The target is the host attachment protein from Ciceribacter.

Target sequence: MSRIVIGRKAWVVVCDGGKALFLRNDGDADLVNLTVADHMGQHVEATRDLGVDQPGRAFSSAGTHRSAMGETDWHDQAETDFLKEIAEKVSELVEAHEIKALILVAPPRALGILRDALDGLPEGVIRAEVAKDMVKETVPEIEKHLASLE

Starting minibinder: SAEYILNRYKGELKWFAFQLQDMDESLYEKLKELLEKIKAVEPSPELRPLKEFNIEMAEELIKIYEENQ

Computed backbone of the complex, before any changes:
């Protein structure tokens, strides 16, 4: 029986080929409390200035809305490039000692790309991988969903 | 503490804002539920600006969704 253990100050990255949510457990393994640390997207629509907070960082290098293009190879490449940007962000946070324990949550193809891109991380940083697409869930739903896995 | 919960709600609102382009009615209803939770927080006077900020953010997101229906 294996349960996802989200330790104190462990990070959870929830993503797919277009969006990423960076969560940190400000609770502990028994009382998980995921708070939003950051987010990323291929396409970040401008919202009105909502106060003192800056918009999330968009590290889209090739990602755009693609309604006119139609080519599967171009779409797949944009998703791959975005996932590599996520991996770069994770690597930076690990190097800065912000991430010491990480749980990856993404669809299977995205996990494969992330795993390859994160091959250089110190052993033991990645504690678990969850092959699910949770980017459409709210933060409380993600928290509850992860708590329910065995 | 009220500060902790209001900051958590602020993070949830940032994620809703990021999801706005893909928001469906189910997610919209959850956003409205979050607004009611924020309104129910009874903060100290020094935390009222944080509560007011959260309310304003949630209401703006709701307005944007409703105007695009």
């Amino acid at each position: 029986m294996s349960r996802i253990v989200i330790g104190r100050k462990a990070w959870v990255v929830v993503c797919d080929g277009g969006k990423a949510l960076f969560l940190r457990n400000d609770g502990d393994a028994d009382l998980v409390n995921l708070t939003v640390a950051d987010h990323m997207g291929q396409h970040v629509e401008a919202t009105r200035d909502l106060g003192v907070d800056q918009p999330g960082r968009a590290f889209s290098s090739a990602g755009t809305h693609r309604s006119a293009m139609g080519e599967t190879d171009w779409h797949d490449q944009a998703e791959t490039d975005f996932l590599k940007e996520i991996a770069e962000k994770v690597s930076e946070l690990v190097e800065a000692h912000e991430i010491k324990a990480l749980i990856l949550v993404a669809p299977p193809r995205a996990l494969g790309i992330l795993r390859d891109a994160l091959d250089g991380l110190p052993e033991g940083v990645i504690r678990a991988e969850v092959a699910k697409d949770m980017v459409k869930e709210t933060v409380p739903e993600i928290e509850k969903h992860l708590a329910s896995l065995e | 503490s009220a500060e902790y919960i209001l900051n958590r709600y602020k993070g949830e609102l940032k994620w809703f804002a990021f999801q706005l382009q893909d928001m469906d009615e189910s997610l919209y209803e959850k956003l409205k539920e979050l607004l009611e939770k924020i309104k129910a927080v009874e903060p100290s006077p020094e935390l009222r600006p944080l509560k007011e900020f959260n309310i304003e953010m949630a209401e703006e997101l709701i307005k944007i969704y409703e105007e695009n229906q």

All structures and changes in binding described here were computed, and none was measured in the lab.

The first trial changed the binder's Gln19 to Ile. This glutamine, in the first helix, made a hydrogen bond to the backbone of the target's Val135. The variant was predicted to be a weaker hit than the starting design, which remained the incumbent. It could not be placed reliably on the target. Isoleucine's side chain cannot form hydrogen bonds, so the starting arrangement may have depended on that link.

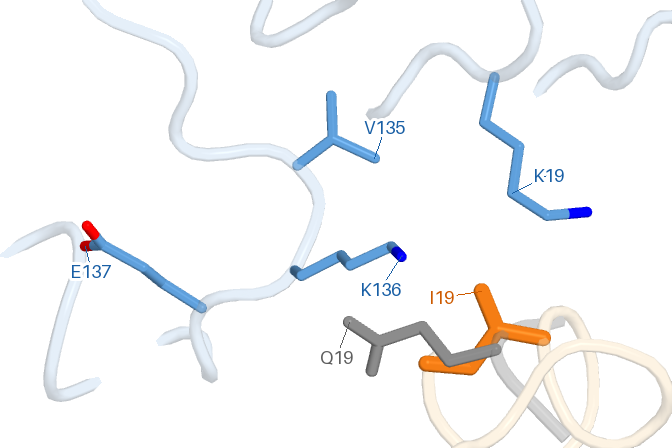
Gln19 to Ile near the target's Lys19, Val135, Lys136 and Glu137, with the old side chain gray, the new one orange and target residues blue. Each close-up shows one of several predicted models, with close polar atoms joined by dashes; the text counts only contacts that most of the models share.

Next came Trp15 to Ser, one turn back along the helix. The tryptophan lay against the target's Ala20, Leu21, His39, Val135 and Val139 and hydrogen-bonded to the backbone of Glu137. The complex was expected to form less readily, and the mutation was dropped. No dependable binding position emerged, probably because serine could not replace the ring's broad contact in this design.

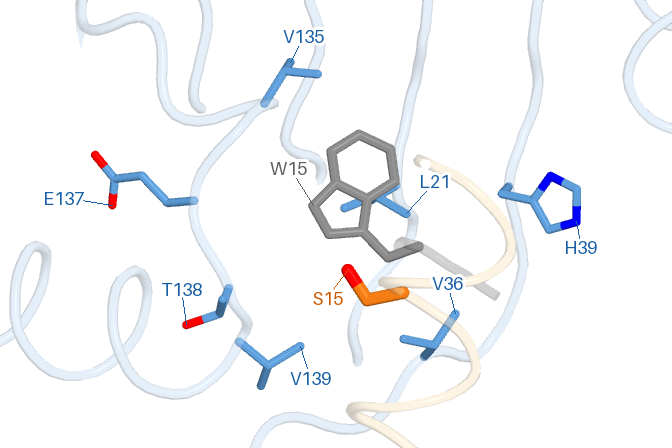
Trp15 to Ser beside the target's Leu21, His39, Val135, Glu137 and Val139.

The binder's Gly11, in the same helix, only grazed the target's Val36, and the next trial changed it to Asn. Predicted recognition of the target improved, and this variant became the incumbent. Asn11 hydrogen-bonded to the backbone of the target's Leu34 and Val36 and rested against Thr35. An amide can both donate and accept hydrogen bonds, which likely suited the exposed backbone of this strand. The binder also shifted: its Trp15 gained packing with the target's Glu137 and Thr138, and its Phe18 with Leu21, while its Tyr4 let go of Asn33 and its Glu12 of Val139.

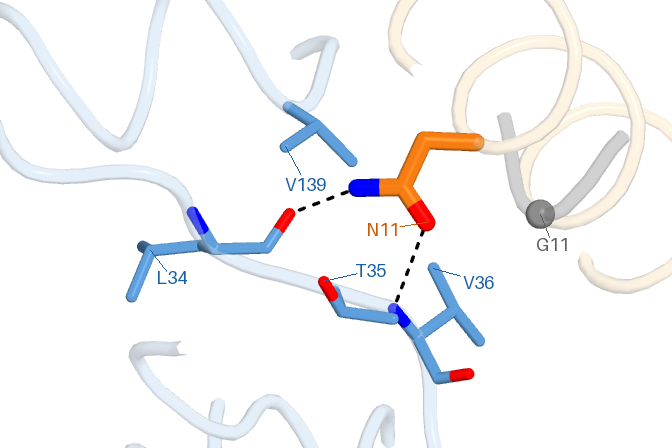
Gly11 to Asn by the target's Leu34, Thr35, Val36 and Val139.

With Asn11 in place, the binder's Lys14, which leaned on the target's Val36, was changed to Ile. Computed affinity decreased, so lysine stayed. The variant had no well-defined position on the target. Lysine's slender, flexible chain may fit against the valine in a way that a branched side chain cannot.

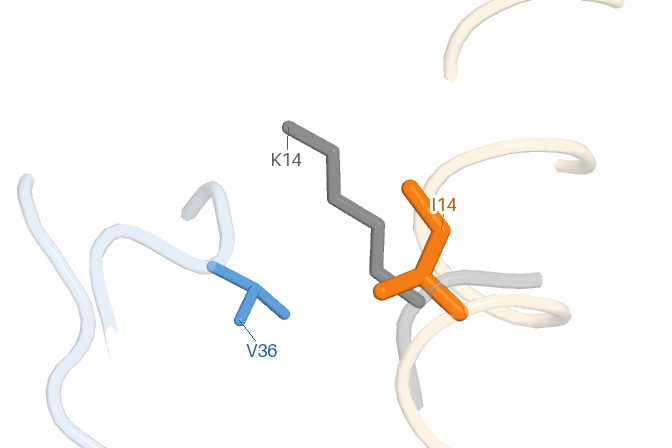
Lys14 to Ile next to the target's Val36.

The following trial changed Phe16 to Trp, at a position in the binder's first helix that had no consistent target contact in the incumbent. The binder was predicted to hold the target less tightly, and the mutation was set aside. Its placement became uncertain, and the contacts did not explain why.

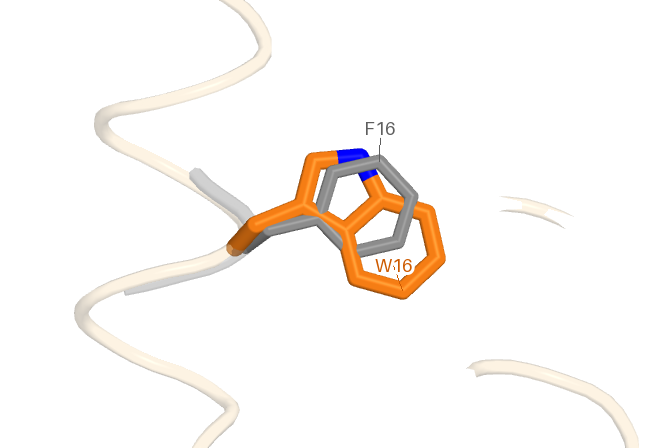
Phe16 to Trp, laid onto the earlier design's pose, with no target residue close enough to draw.

The neighboring Ala17, which just brushed the target's His39, was changed to Thr. By the model's reckoning, this variant was about as good a binder as the incumbent, which was retained. Threonine made no lasting contact with the target, suggesting that this position contributed little with either residue.

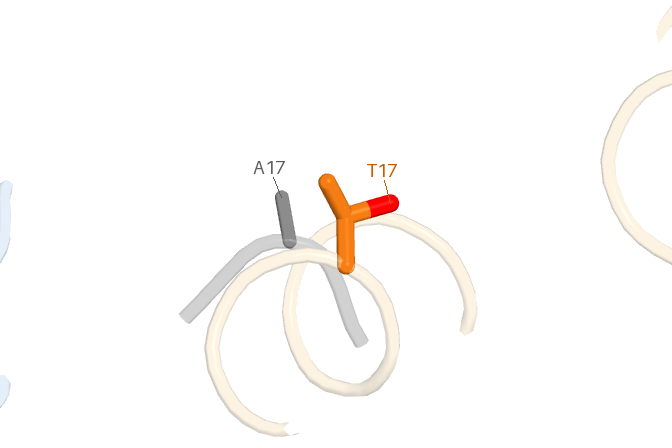
Ala17 to Thr, with no target residue near enough to be shown.

Asn11 to Glu then altered the binder residue that touched the target's Thr35 and bonded to the backbone of Leu34 and Val36. The variant was predicted to be a far weaker hit, and asparagine was kept. No trustworthy arrangement of the complex was found. Glutamate is longer, negatively charged and normally unable to donate a hydrogen bond, so it probably could not reproduce the amide's pairing with the strand.

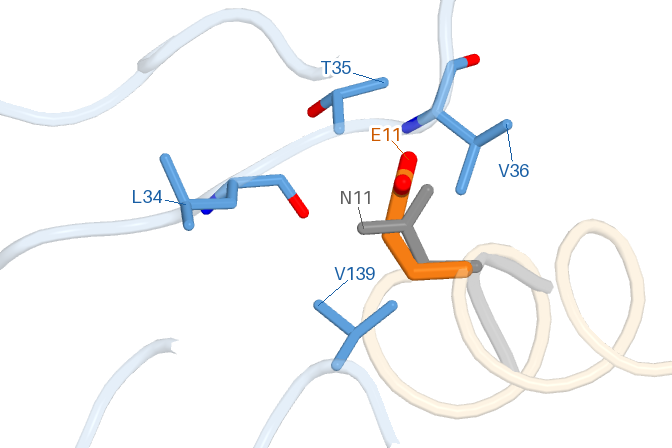
Asn11 to Glu, laid onto the earlier design's pose, by the target's Leu34, Thr35 and Val36.

The next mutation was Phe18 to Arg, late in the binder's first helix, where the ring sat against the target's Lys19, Ala20, Leu21 and His39. The complex was expected to form much less readily, and the incumbent stood. The binder found no clear seat. Arginine probably fitted poorly because it brought a flexible, positively charged chain to a partly nonpolar patch beside a target lysine.

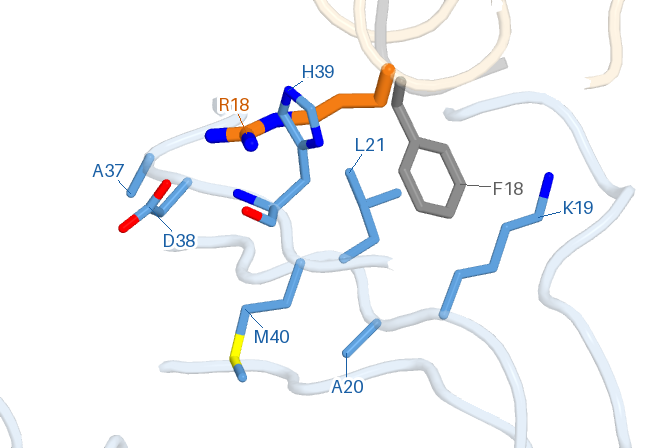
Phe18 to Arg, laid onto the earlier design's pose, among the target's Lys19, Ala20, Leu21 and His39.

In the loop after that helix, Gln21 was changed to Asp. The glutamine had only skimmed the target's Gly41, Gln42 and His43. Modelled recognition was poorer than in the incumbent, so glutamine remained. Asp21 lightly touched the target's Val44 and Gly63 instead, while the binder's Lys14 gained contact with the target's Val52 and its Phe53 with Pro55. These changes did not clearly account for the decline.

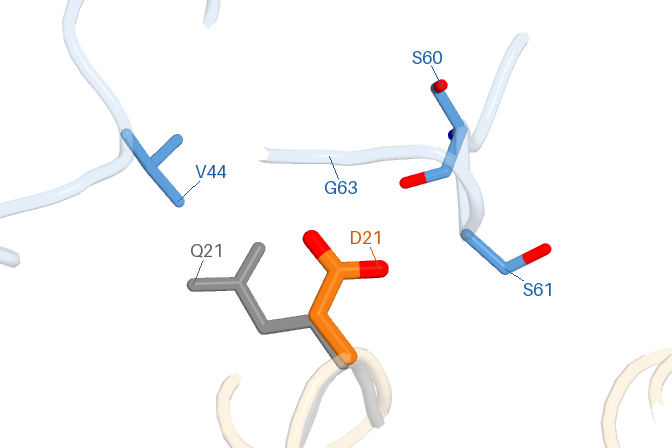
Gln21 to Asp, with the old binder laid onto the new pose, near the target's Val44, Ser60, Ser61 and Gly63.

Another trial changed the binder's Lys14 to Trp, again at its contact with the target's Val36. Predicted affinity fell sharply, and the mutation was discarded. The complex could not be modelled with confidence. Together with the isoleucine result, this suggested that a neighboring valine was not enough reason to add a hydrophobic residue, and that lysine's flexibility or charge mattered.

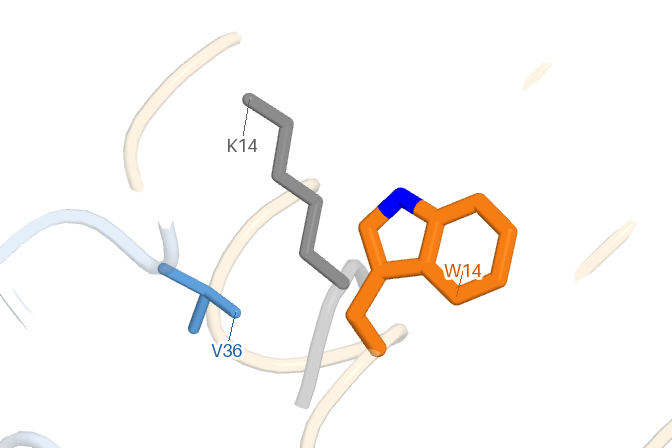
Lys14 to Trp alongside the target's Val36.

Phe18 to Lys followed, replacing the binder's ring against the target's Lys19, Ala20, Leu21 and His39. In the prediction, the binder appeared to bind far less tightly, and phenylalanine stayed. Its position was again unresolved. As with arginine, the likely cause was the exchange of a flat, nonpolar surface for a charged chain.

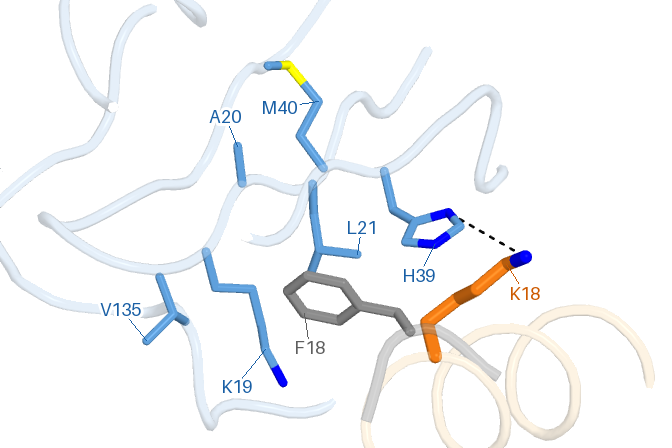
Phe18 to Lys near the target's Lys19, Ala20, Leu21, His39 and Val135.

The binder's Trp15 was then changed to Tyr. In the incumbent, it contacted the target's Glu137, Thr138 and Val139 and bonded to the Glu137 backbone. The model rated the variant about as good a binder as the incumbent, and it was not carried forward. Tyr15 preserved those interactions, reached the target's Leu21 and added a hydrogen bond to the backbone of Lys136. One aromatic hydrogen-bond donor apparently could stand in for another, though the extra contacts brought no clear gain.

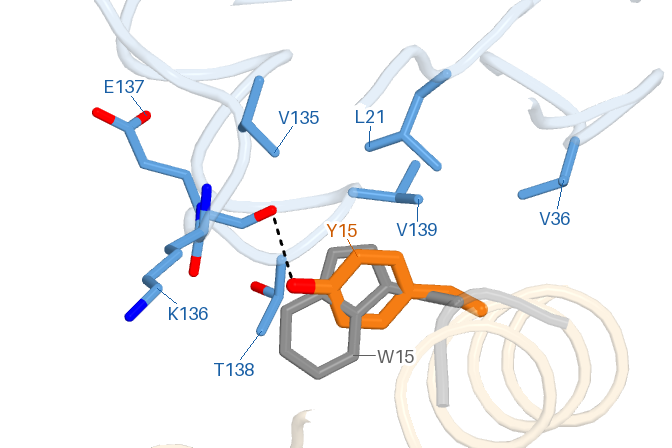
Trp15 to Tyr beside the target's Leu21, Lys136, Glu137, Thr138 and Val139.

Phe18 to Leu put an uncharged, aliphatic side chain where the binder's ring met the target's Lys19, Ala20, Leu21 and His39. It was computed to be a weaker hit, leaving the incumbent unchanged. The variant did not dock convincingly. Its loss was milder than with arginine or lysine, suggesting that nonpolar character helped but could not substitute for the ring's size and shape.

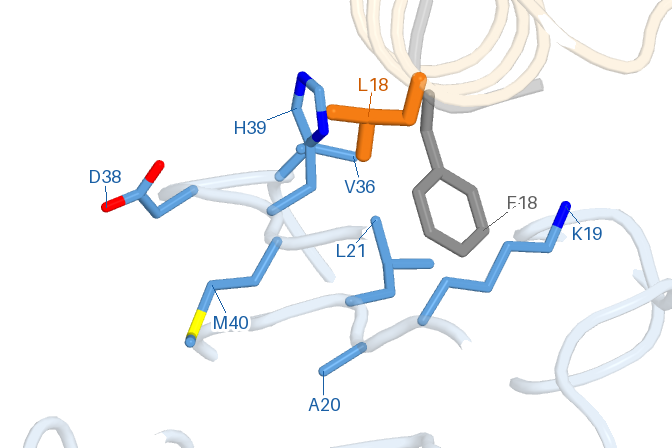
Phe18 to Leu, laid onto the earlier design's pose, amid the target's Lys19, Ala20, Leu21 and His39.

Gln19 to Ile was tried again, now in the binder carrying Asn11. Here the glutamine hydrogen-bonded to the target's Lys19 as well as to the Val135 backbone. The complex was expected to form more readily, and the variant became the incumbent. Ile19 packed against those same target residues, and the backbone of the binder's Asp22 gained a hydrogen bond to the target's Lys136. Isoleucine suits both a valine and the hydrocarbon stem of a lysine. Only Asn11 distinguished this trial from the first, so its anchoring, or the accompanying shift, probably allowed packing to replace the glutamine's bonds.

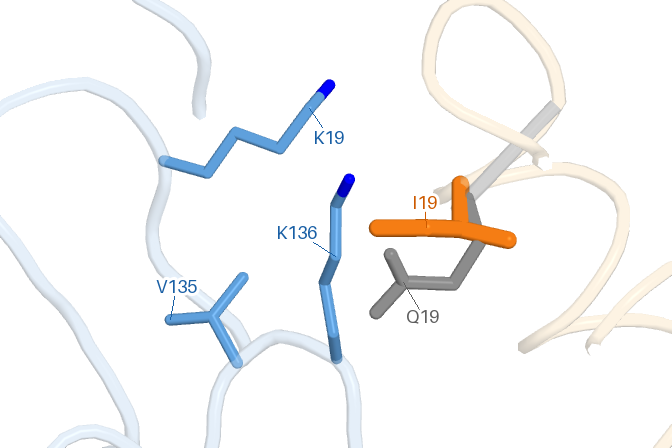
Gln19 to Ile, with the old binder laid onto the new pose, by the target's Lys19, Val135 and Lys136.

The binder's Phe18, which now touched the target's Val135 in addition to Lys19, Ala20, Leu21 and His39, was next changed to Met. Predicted recognition was far poorer, and the ring was retained. Of those partners, Met18 kept only His39. Although nonpolar, its thin chain evidently could not cover the patch, consistent with every other replacement tried here.

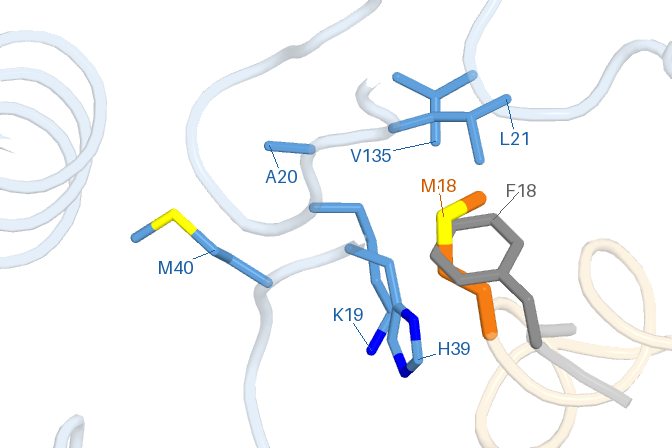
Phe18 to Met among the target's Lys19, Ala20, Leu21, His39 and Val135.

In the binder's third helix, Met57 was changed to Arg. The methionine had no persistent contact with the target. Computed affinity increased, and Arg57 joined Asn11 and Ile19 in the incumbent. The arginine made no stable target contact either, so any benefit was presumably indirect, perhaps through the binder's own fold or its charge.

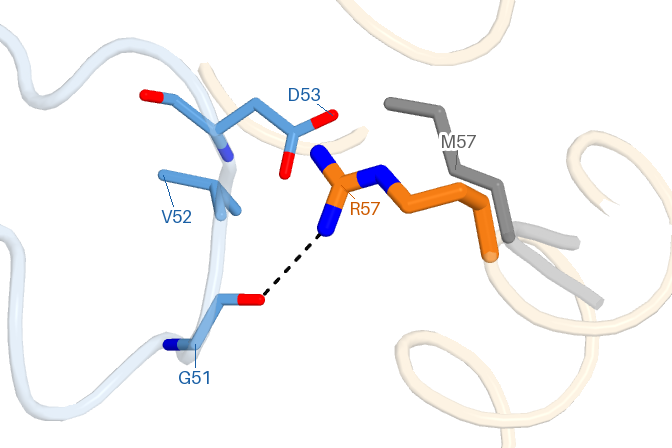
Met57 to Arg, with the target's Gly51, Val52 and Asp53.

Arg57 to Tyr then replaced that same binder residue, which had no regular partner on the target. The binder was predicted to bind less tightly, and arginine remained. Tyrosine also failed to engage the target consistently. Arginine thus outdid both uncharged residues, but the contacts offered no explanation.

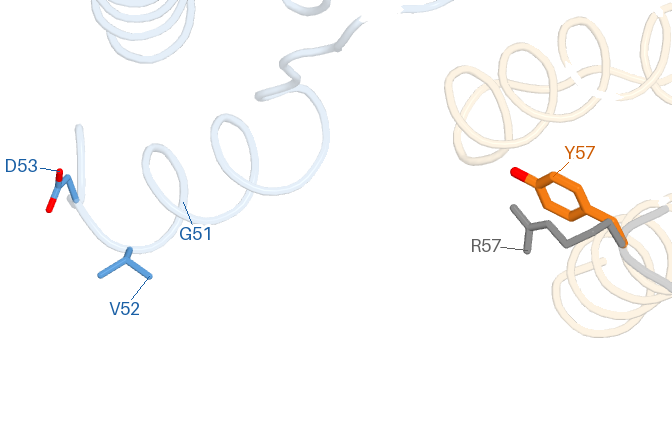
Arg57 to Tyr in the vicinity of the target's Gly51, Val52 and Asp53.

Trp15 to Ser was then repeated in the binder carrying Asn11, Ile19 and Arg57. The tryptophan lay against the target's Leu21 and the stretch from Lys136 to Val139, bonding to the Glu137 backbone. By the model's reckoning, the variant was a stronger binder, and it became the incumbent. Ser15 touched the target's Thr138 and Val139 and hydrogen-bonded to the Val139 backbone. The binder's Phe16 gained contact with Thr138, its Ile19 with Glu137, and its Phe18 backbone bonded to the target's Lys19. Meanwhile, Ile19 and Asp22 lost their packing against that lysine, and Asp22 lost its backbone bond to Lys136.

Serine may have let the helix settle against the target's loop while still supplying a hydrogen bond, as tryptophan and tyrosine had. Since it had lowered predicted binding in the starting design, it apparently needed support from the intervening mutations, though no trial isolated which.

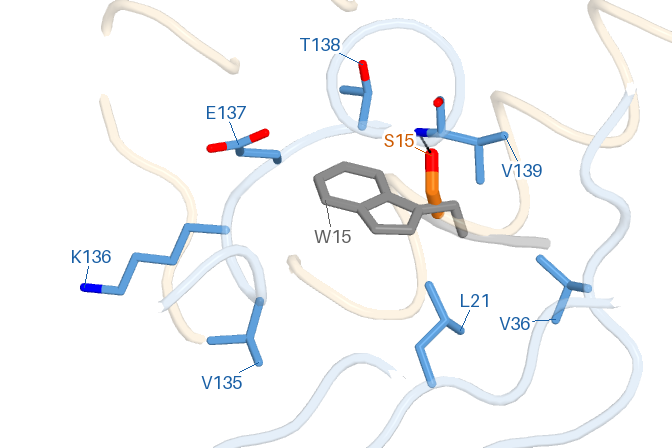
Trp15 to Ser near the target's Leu21, Lys136, Glu137, Thr138 and Val139.

This variant was the best design overall, combining Gly11 to Asn, Trp15 to Ser, Gln19 to Ile and Met57 to Arg. It was predicted to bind far better than the starting design, with a confidently modelled interface.

Final sequence: SAEYILNRYKNELKSFAFILQDMDESLYEKLKELLEKIKAVEPSPELRPLKEFNIERAEELIKIYEENQ

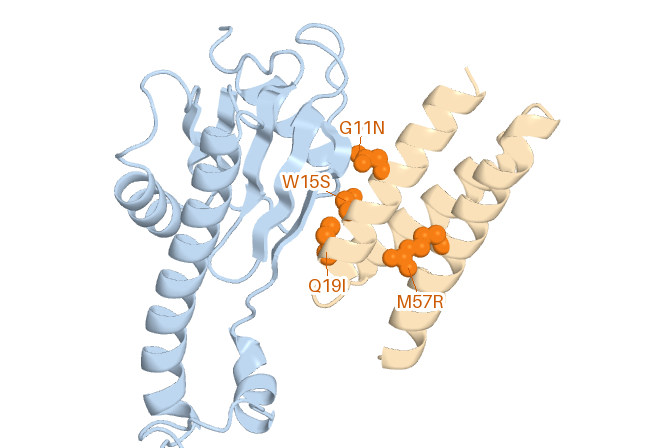
The whole final complex, with the target pale blue, the binder pale orange and side chains that differ from the start as orange spheres.

For this target, the predictions favor an interface carried by the binder's first helix. They favor an amide at position 11 to pair with the backbone of the target's Leu34 and Val36, a flexible lysine at 14 against Val36, and a phenylalanine ring at 18 over Lys19, Ala20, Leu21, His39 and Val135. With Asn11 present, they favor nonpolar isoleucine at 19, and with Ile19 and Arg57 present too, a small hydrogen-bonding serine at 15, both along the target's Lys136 to Val139 stretch. Arginine is preferred at 57, for unclear reasons. Salt bridges from the binder's Arg8, Asp22 and Lys30 to the target's Glu143, Lys19 and Glu141, respectively, complete the modelled interface, although those positions were never varied.

The predictions argue against glutamate at binder position 11, isoleucine or tryptophan at 14, tryptophan at 16, charged or aliphatic residues at 18, aspartate at 21 and tyrosine at 57. They also disfavor introducing Ser15 or Ile19 alone into the starting design, since each helped only after other mutations were in place.